The target is the dTTP/UTP pyrophosphatase of Clostridium tetani.

Target sequence: MNFILASSSERRKELLKRIVENFEVIPSDYDEKEVAFNGNCSEYVMELSKGKALNVASKLKRDSGIIIASDTIVYFNGEVLGKPSSKEHAYEMLKSLSGEVHEVYSGIVIYDLSSKKIKADYSCSKVKFSNLDDKMIREYIKTGEPMDKAGSYGIQGYGGIFVEKIHGCYYNIVGLPINKLYFLLKEMGVNL

Starting nanobody, numbered sequentially along the chain: QVQLQESGGGLVQPGGSLRLSCTASESIDLFASMGWYRQISGKERELVARIRILLGITDYSDSVKGRFTITRDNTKNTVYLQMNSLKRGDTAVYYCNALAYDGPKPRQIWGQGTQVTVSS

Computed backbone of the complex, before any changes:
Amino acid sequence: MNFILASSSERRKELLKRIVENFEVIPSDYDEKEVAFNGNCSEYVMELSKGKALNVASKLKRDSGIIIASDTIVYFNGEVLGKPSSKEHAYEMLKSLSGEVHEVYSGIVIYDLSSKKIKADYSCSKVKFSNLDDKMIREYIKTGEPMDKAGSYGIQGYGGIFVEKIHGCYYNIVGLPINKLYFLLKEMGVNL
Amino acid sequence: QVQLQESGGGLVQPGGSLRLSCTASESIDLFASMGWYRQISGKERELVARIRILLGITDYSDSVKGRFTITRDNTKNTVYLQMNSLKRGDTAVYYCNALAYDGPKPRQIWGQGTQVTVSS
Repeated sequence: MNFILASSSERRKELLKRIVENFEVIPSDYDEKEVAFNGNCSEYVMELSKGKALNVASKLKRDSGIIIASDTIVYFNGEVLGKPSSKEHAYEMLKSLSGEVHEVYSGIVIYDLSSKKIKADYSCSKVKFSNLDDKMIREYIKTGEPMDKAGSYGIQGYGGIFVEKIHGCYYNIVGLPINKLYFLLKEMGVNL
Repeated sequence: QVQLQESGGGLVQPGGSLRLSCTASESIDLFASMGWYRQISGKERELVARIRILLGITDYSDSVKGRFTITRDNTKNTVYLQMNSLKRGDTAVYYCNALAYDGPKPRQIWGQGTQVTVSS
């Protein structure tokens, strides 16, 4: 059984190793801007994940294998918070999340190349930030950690000091909900 | 090359019904969505009904809500449009459409179109 991770994310590589011993990494070049957000977070992350999986499938042109794809968003105050475009943008995002509860959604898609069957699921976690003062935010931004992260923070790294409480799956917040992924693979009859 | 084969158009009286079918030459599980657009004479092509393949979520234009129903049969790679309570304003060429993820951008696949005429 050949496993393929359709992501270049180091966090997702590390998490997938906990359930799949060997896999190839083949990054998707799917243009995520082609999927419009219509207010439904779970649908949005699953459609993005499906697009990534099928993009990789089209490049591989193989008869067999299991493609795993995922996508993660931060949702706050009616909007999807992406990666910051600048340090100033990162500051404004973190300031808006200070003392508030936001949601993190990750979608997962498993595509079986031989049967052409797709399974999808999602995970949602709620994250409460402590009140952040200006100095905390600016010192965090100096680390550079925010710049490649949705919502301008990473719970796994230095941004962990902002997180007062979570409700839901920690691994979902990191970027791959491995509990749901494991059981979804079992549903497909995949031997692990 | 994915192809879409439409059937079921024709002439019908106001208040009547028609059922359109669209069969894909490949598994529809590979698509983001399938559905119908229509082109009323003198107007631009407009969405009529769409089903998102992954979750079965349907979208309808306001002008057809409550009268038209889109369904699918994945085992036959087919989607259906049941059109009830047809009005003269529904007269148009109906085009099957599928949205595929087989490249960096989603791409649209179109059928040849089938004429629906509502006339007494």

All structures and effects described here are computed by a structure prediction model, not measured, and real binding may differ.

The first mutant carries A32K in the binder's CDR1, and computed binding goes up sharply. Alanine only grazes target E47, whereas the longer, positively charged lysine forms a salt bridge with it. Binder L30 also gains a contact with target I118. Pairing a charge with this acidic helix residue probably accounts for the gain, and the mutant becomes the parent.

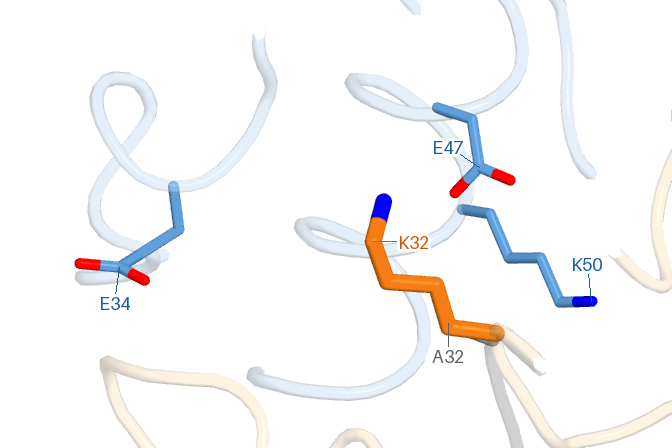
A32K near target E34, E47 and K50, with the old side chain in gray, the new one in orange and target residues in blue. The close-ups each come from a single predicted structure, whose polar contacts are dashed; a bond that most other predictions lack is treated as absent in the text.

F31I, also in CDR1, comes out far behind the parent in the prediction. Either residue hydrogen bonds to target K50 through its backbone, but the K32 salt bridge, the L30 contact with target I118 and a backbone bond between binder P104 and target D31 all disappear. Binder D29 newly touches target I118. The aromatic ring may support the loop's shape in a way that the smaller, branched isoleucine cannot. F31 stays.

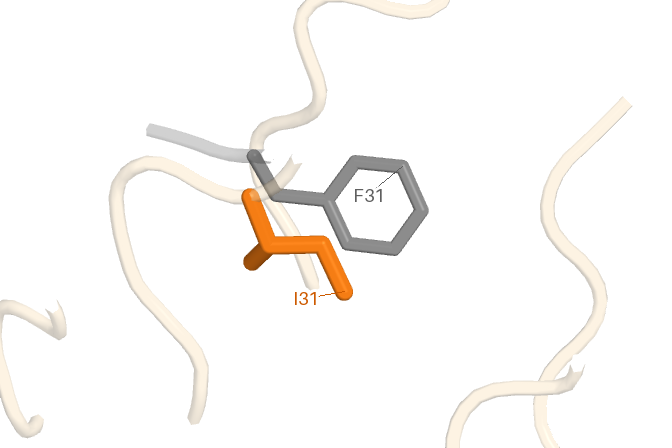
Close-up of F31I, with no target residue near enough to be drawn.

With R52S, I53V and L54R together in CDR2, computed binding falls steeply. In the parent, R52 forms a salt bridge with target E43, I53 brushes target K50, and L54 rests on target M46 and E47. The mutant cannot be placed reliably on the target, so its contacts are unknown. Serine lacks the charge for the bridge and arginine replaces a nonpolar side chain, but the effects cannot be separated here.

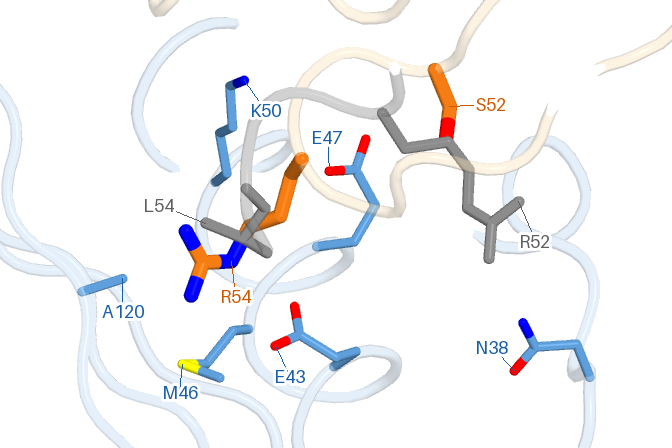
L54R and R52S with target N38, E43, M46, E47, K50 and A120.

The combination of L30P, L54S and D102L also ends up far behind in the prediction, with no dependable binding mode. It removes two leucines that lie against the target, L30 on Y111 and I118 and L54 on M46 and E47. Binder D102, in CDR3, makes only glancing contact with target S58. Lost nonpolar packing is a plausible cause, and proline may also distort CDR1.

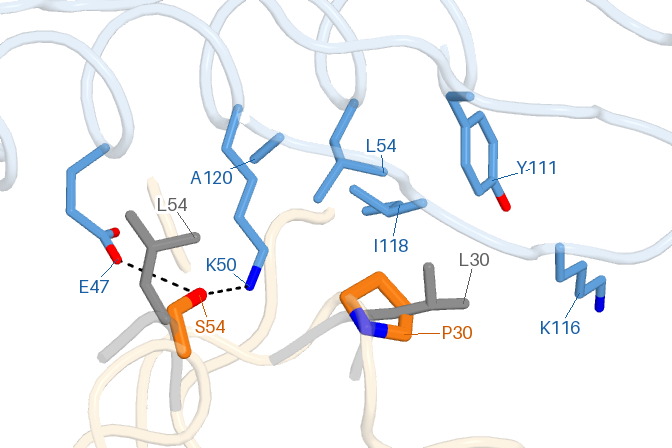
L30P and L54S with target E47, K50, L54, Y111, K116, I118 and A120.

Pairing K32Q with R52K brings computed binding down. Neutral glutamine merely skims target Y30, E34, V35 and E47, where lysine had a salt bridge, while K52 preserves the bridge to target E43. Binder L30 leaves target I118, and new contacts from binder L54 to target K50 and binder I57 to target E43 do not compensate. The missing charge at position 32 is the likelier cause, although R52K may contribute. The parent is unchanged.

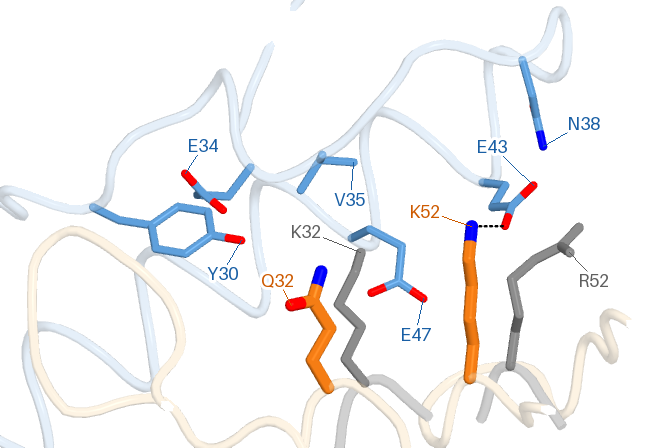
K32Q and R52K with target Y30, E34, V35, N38, E43 and E47.

For the mutant with D29S, L54R and K105R, the prediction is far poorer than for the parent. Binder D29 normally bonds to target K50 through its backbone, and binder K105 lies against target E34. Serine retains that backbone and arginine retains the charge at 105, so suspicion falls on L54R. The mutant's position is too uncertain to show what is actually lost.

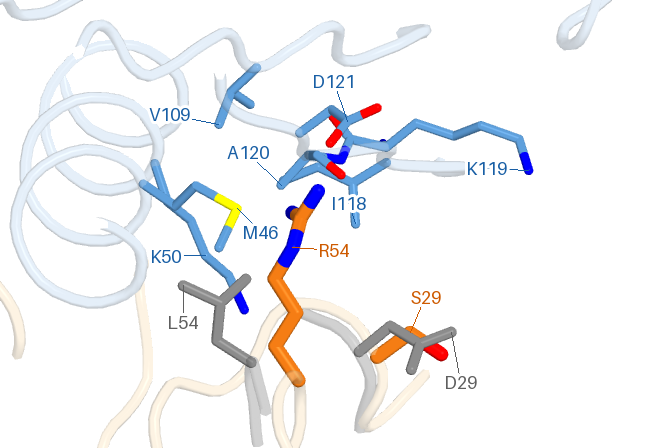
L54R and D29S, laid onto the parent's pose, with target residues including M46, K50, I118 and A120.

D29F, I57N and P104V together send computed binding far down. In the parent, binder D29 and P104 form backbone hydrogen bonds with target K50 and D31, respectively, and I57 lies at the fringe of target E43. Replacing proline could loosen CDR3, and phenylalanine adds bulk to CDR1, but without a credible complex neither idea can be checked.

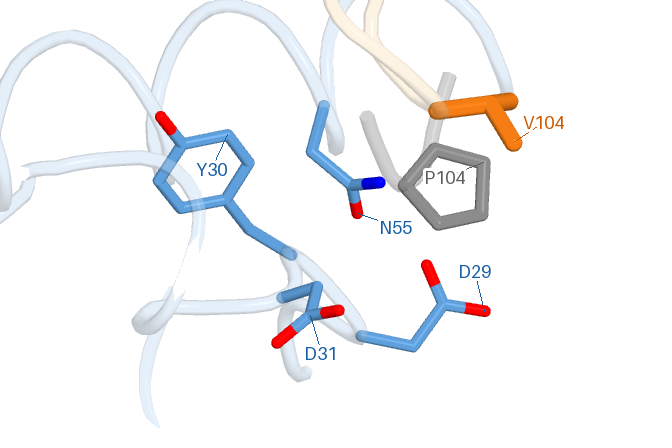
P104V with target D29, Y30, D31 and N55.

On its own, L54R puts the mutant far behind in the prediction. Leucine's packing on target M46 and E47 gives way to a complex with no well-defined arrangement. A long, charged side chain seems ill suited to a spot beside methionine and near target K50, despite the neighboring glutamates. This mutation alone could explain both earlier setbacks that included it.

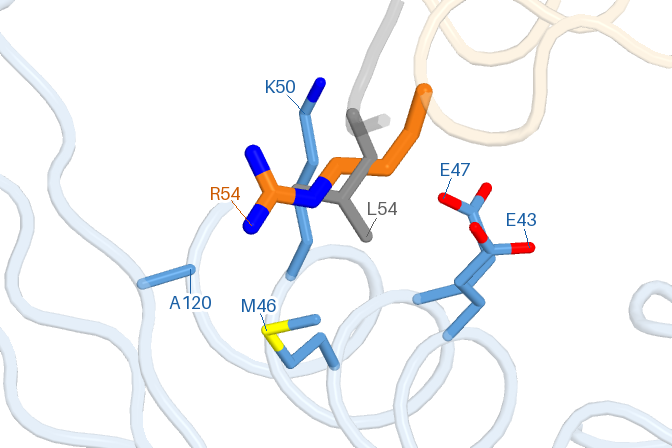
L54R with target E43, M46, E47, K50 and A120.

Computed binding likewise drops heavily with L54Q and I57E, and the binder again finds no settled position. Glutamine puts a polar amide where leucine meets target M46, and glutamate brings a negative charge close to target E43. Either could be harmful, though the result fits a preference for a nonpolar residue at 54. The parent still carries only A32K.

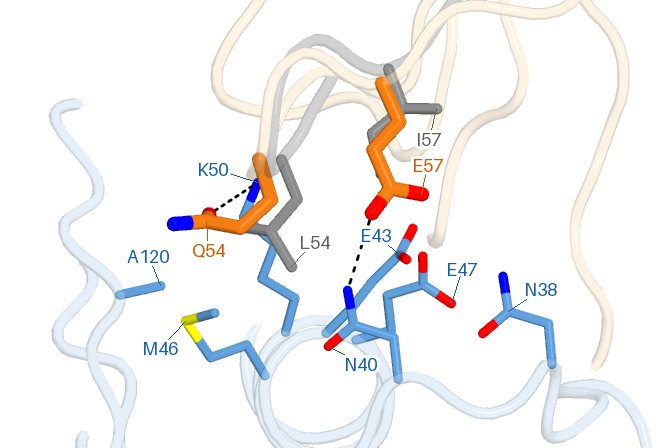
L54Q and I57E with target residues including E43, M46, E47 and K50.

The mutant combining L55F in CDR2 with P104R and P106T in CDR3 comes out ahead in the prediction. Leucine at 55 touches only target E43, while the broader phenylalanine covers E43, M46 and E47. R104 keeps the backbone bond to target D31, and also lies against target D29 and hydrogen bonds to its backbone. T106 replaces simple packing on target E34 with hydrogen bonds from both backbone and side chain, which proline cannot donate.

CDR1 adjusts as well: binder S27 and D29 bond to the backbone of target K116 and I118, and K32 trades its E47 salt bridge for a bond to the backbone of target E34. Each mutation adds contacts, so none can take sole credit. All three pass into the new parent.

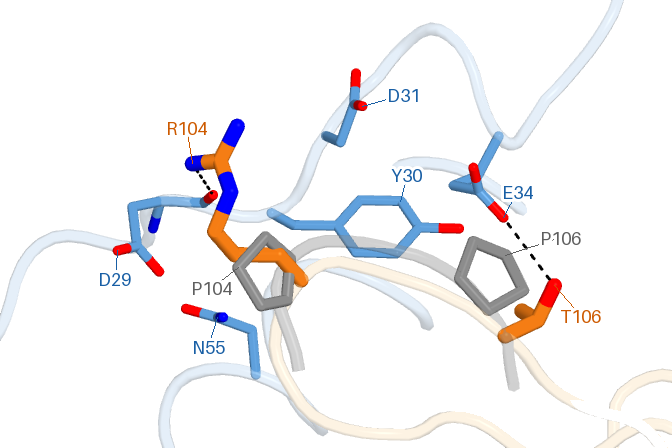
P104R and P106T with target D29, Y30, D31, E34 and N55.

R52H with L54G lowers computed binding substantially. Neither new residue holds a steady contact, so the salt bridge to target E43 is gone, along with leucine's packing on target M46, E47, K50 and A120. Histidine is shorter than arginine and mostly neutral, and glycine has no side chain to fill the space. Binder S27 and D29 also lose their bonds to the target backbone, and F55 slips off target E47.

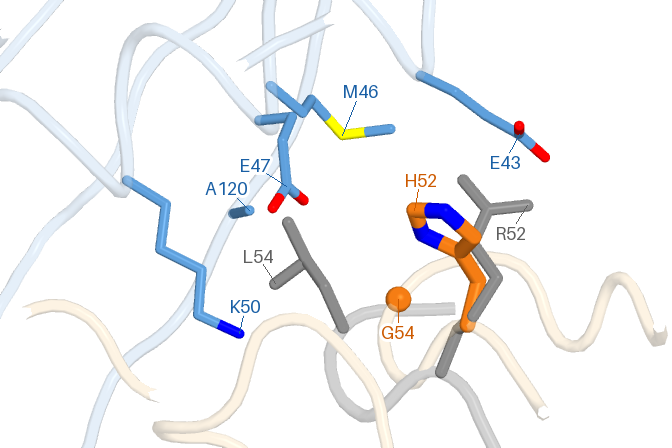
L54G and R52H with target E43, M46, E47, K50 and A120.

Introducing L30F, K32R and R52K leaves the mutant far behind in the prediction. F30 extends beyond target Y111 to target L54, K116 and I118. R32 still bonds to the backbone of target E34 but no longer lies on E47, and K52 keeps the E43 bridge. Binder F55 gains target S42, while binder L54 leaves target K50 and the bonds from S27 and D29 to the target backbone break. The bulkier CDR1 residues may push the loop out of register, trading hydrogen bonds for less useful packing.

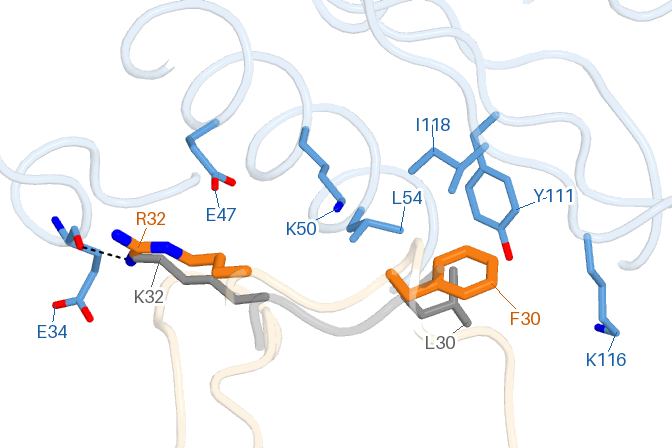
L30F and K32R with target residues including E34, E47, Y111, K116 and I118.

Y101W and T106K, both in CDR3, cause a large fall in computed binding. Binder Y101 nestles among target Y30, K50, G51 and L54 and hydrogen bonds to E47, while T106 bonds to target E34. Tryptophan is larger and lacks the hydroxyl, and lysine may not reproduce threonine's short-range bond. No trustworthy placement emerges, leaving the share of each mutation open.

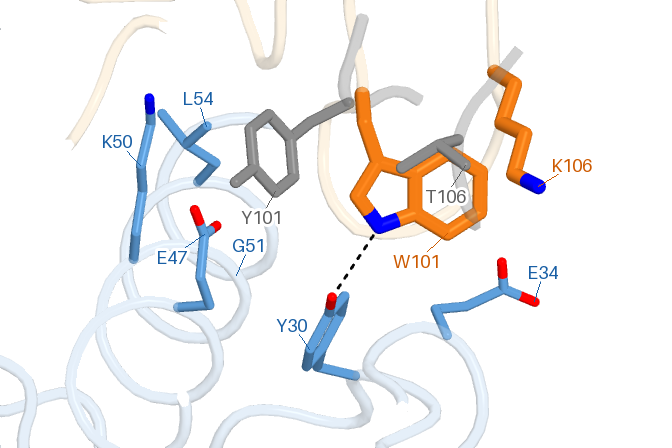
Y101W and T106K with target Y30, E34, E47, K50, G51 and L54.

With S33V in CDR1 and G56N in CDR2, computed binding goes up. Neither position touches the target consistently, before or after, so the contacts do not explain the gain. An indirect effect on loop shape is possible. Both mutations join the parent.

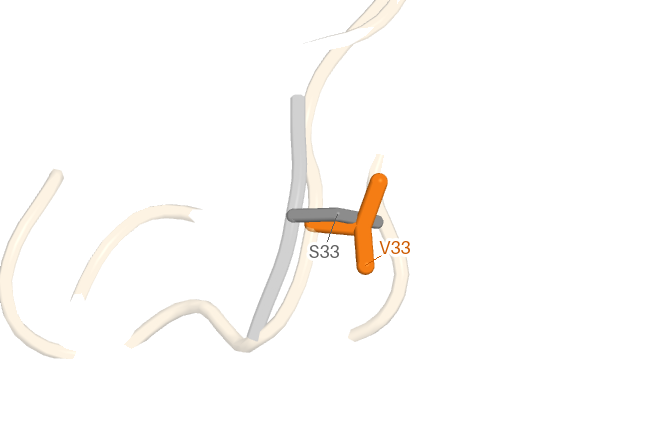
Close-up of S33V, with no target residue near enough to be drawn.

The R52L and R104L mutant trails this parent by a wide margin in the prediction. L52 loses the salt bridge to target E43. L104 still lies on target D29 but lacks the hydrogen bonds to the backbone of D29 and D31, and binder K105 loses a salt bridge with target D31. Removing two positive charges from an interface this acidic is the probable cause, and both arginines are retained.

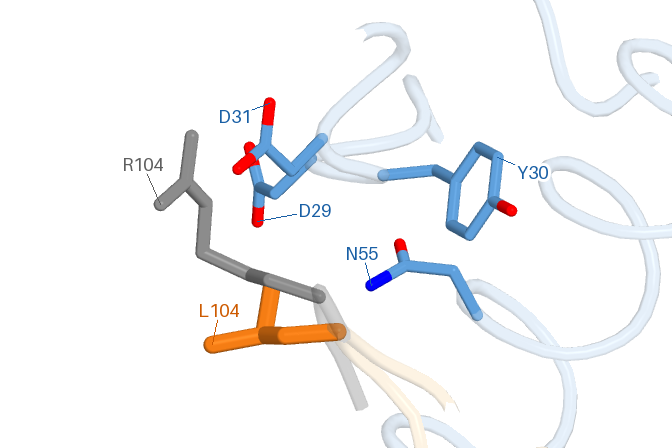
R104L with target D29, Y30, D31 and N55.

Combining D29F, R52K and F55L takes computed binding well below the parent's. F29 keeps its backbone bond to target K50 and lies on target K117 and I118, but cannot make aspartate's side-chain bond to the I118 backbone. K52 still pairs with target E43, while L55 and binder K32 both lose touch with target E47. The lost bond and reduced packing may both matter. R52K, present in three losing mutants but never alone, cannot be assumed harmless.

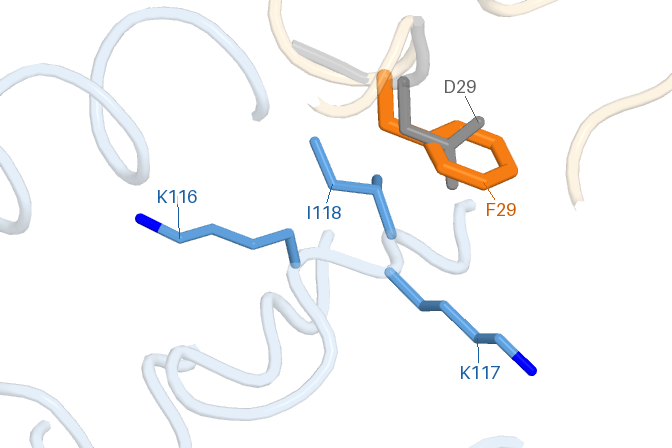
D29F with target K116, K117 and I118.

The best design overall carries A32K, S33V, L55F, G56N, P104R and P106T. It comes out far ahead of the starting nanobody in the prediction, with a confidently modelled interface.

Final sequence: QVQLQESGGGLVQPGGSLRLSCTASESIDLFKVMGWYRQISGKERELVARIRILFNITDYSDSVKGRFTITRDNTKNTVYLQMNSLKRGDTAVYYCNALAYDGRKTRQIWGQGTQVTVSS

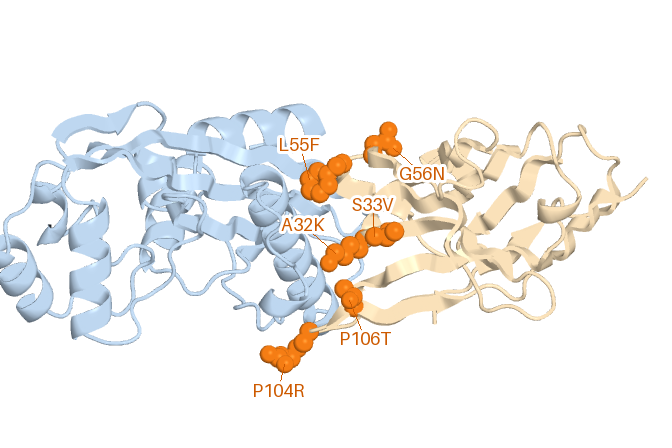
The final complex, with the target in pale blue, the binder in pale orange and side chains that differ from the start as orange spheres.

The predictions favor a binder that meets this target's acidic residues with positive charges and hydrogen bond donors: R52 at target E43, K32 beside E34 and E47, R104 at D29 and D31, K105 at D31 and E34, and T106 at E34. They favor nonpolar packing around target M46, from binder L54 and F55, and tyrosine at 101 against target Y30, E47, K50, G51 and L54. In CDR1, they favor keeping F31, with L30 on target Y111 and small polar side chains at 27 and 29 bonding to the backbone of target K116 and I118.

The clearest changes to avoid, each tested alone, are L54R and F31I. Mutants with several changes also argue, less directly, against polar residues or glycine at 54, loss of positive charge at 32, 52 or 104, and added bulk at 29, 30 or 101.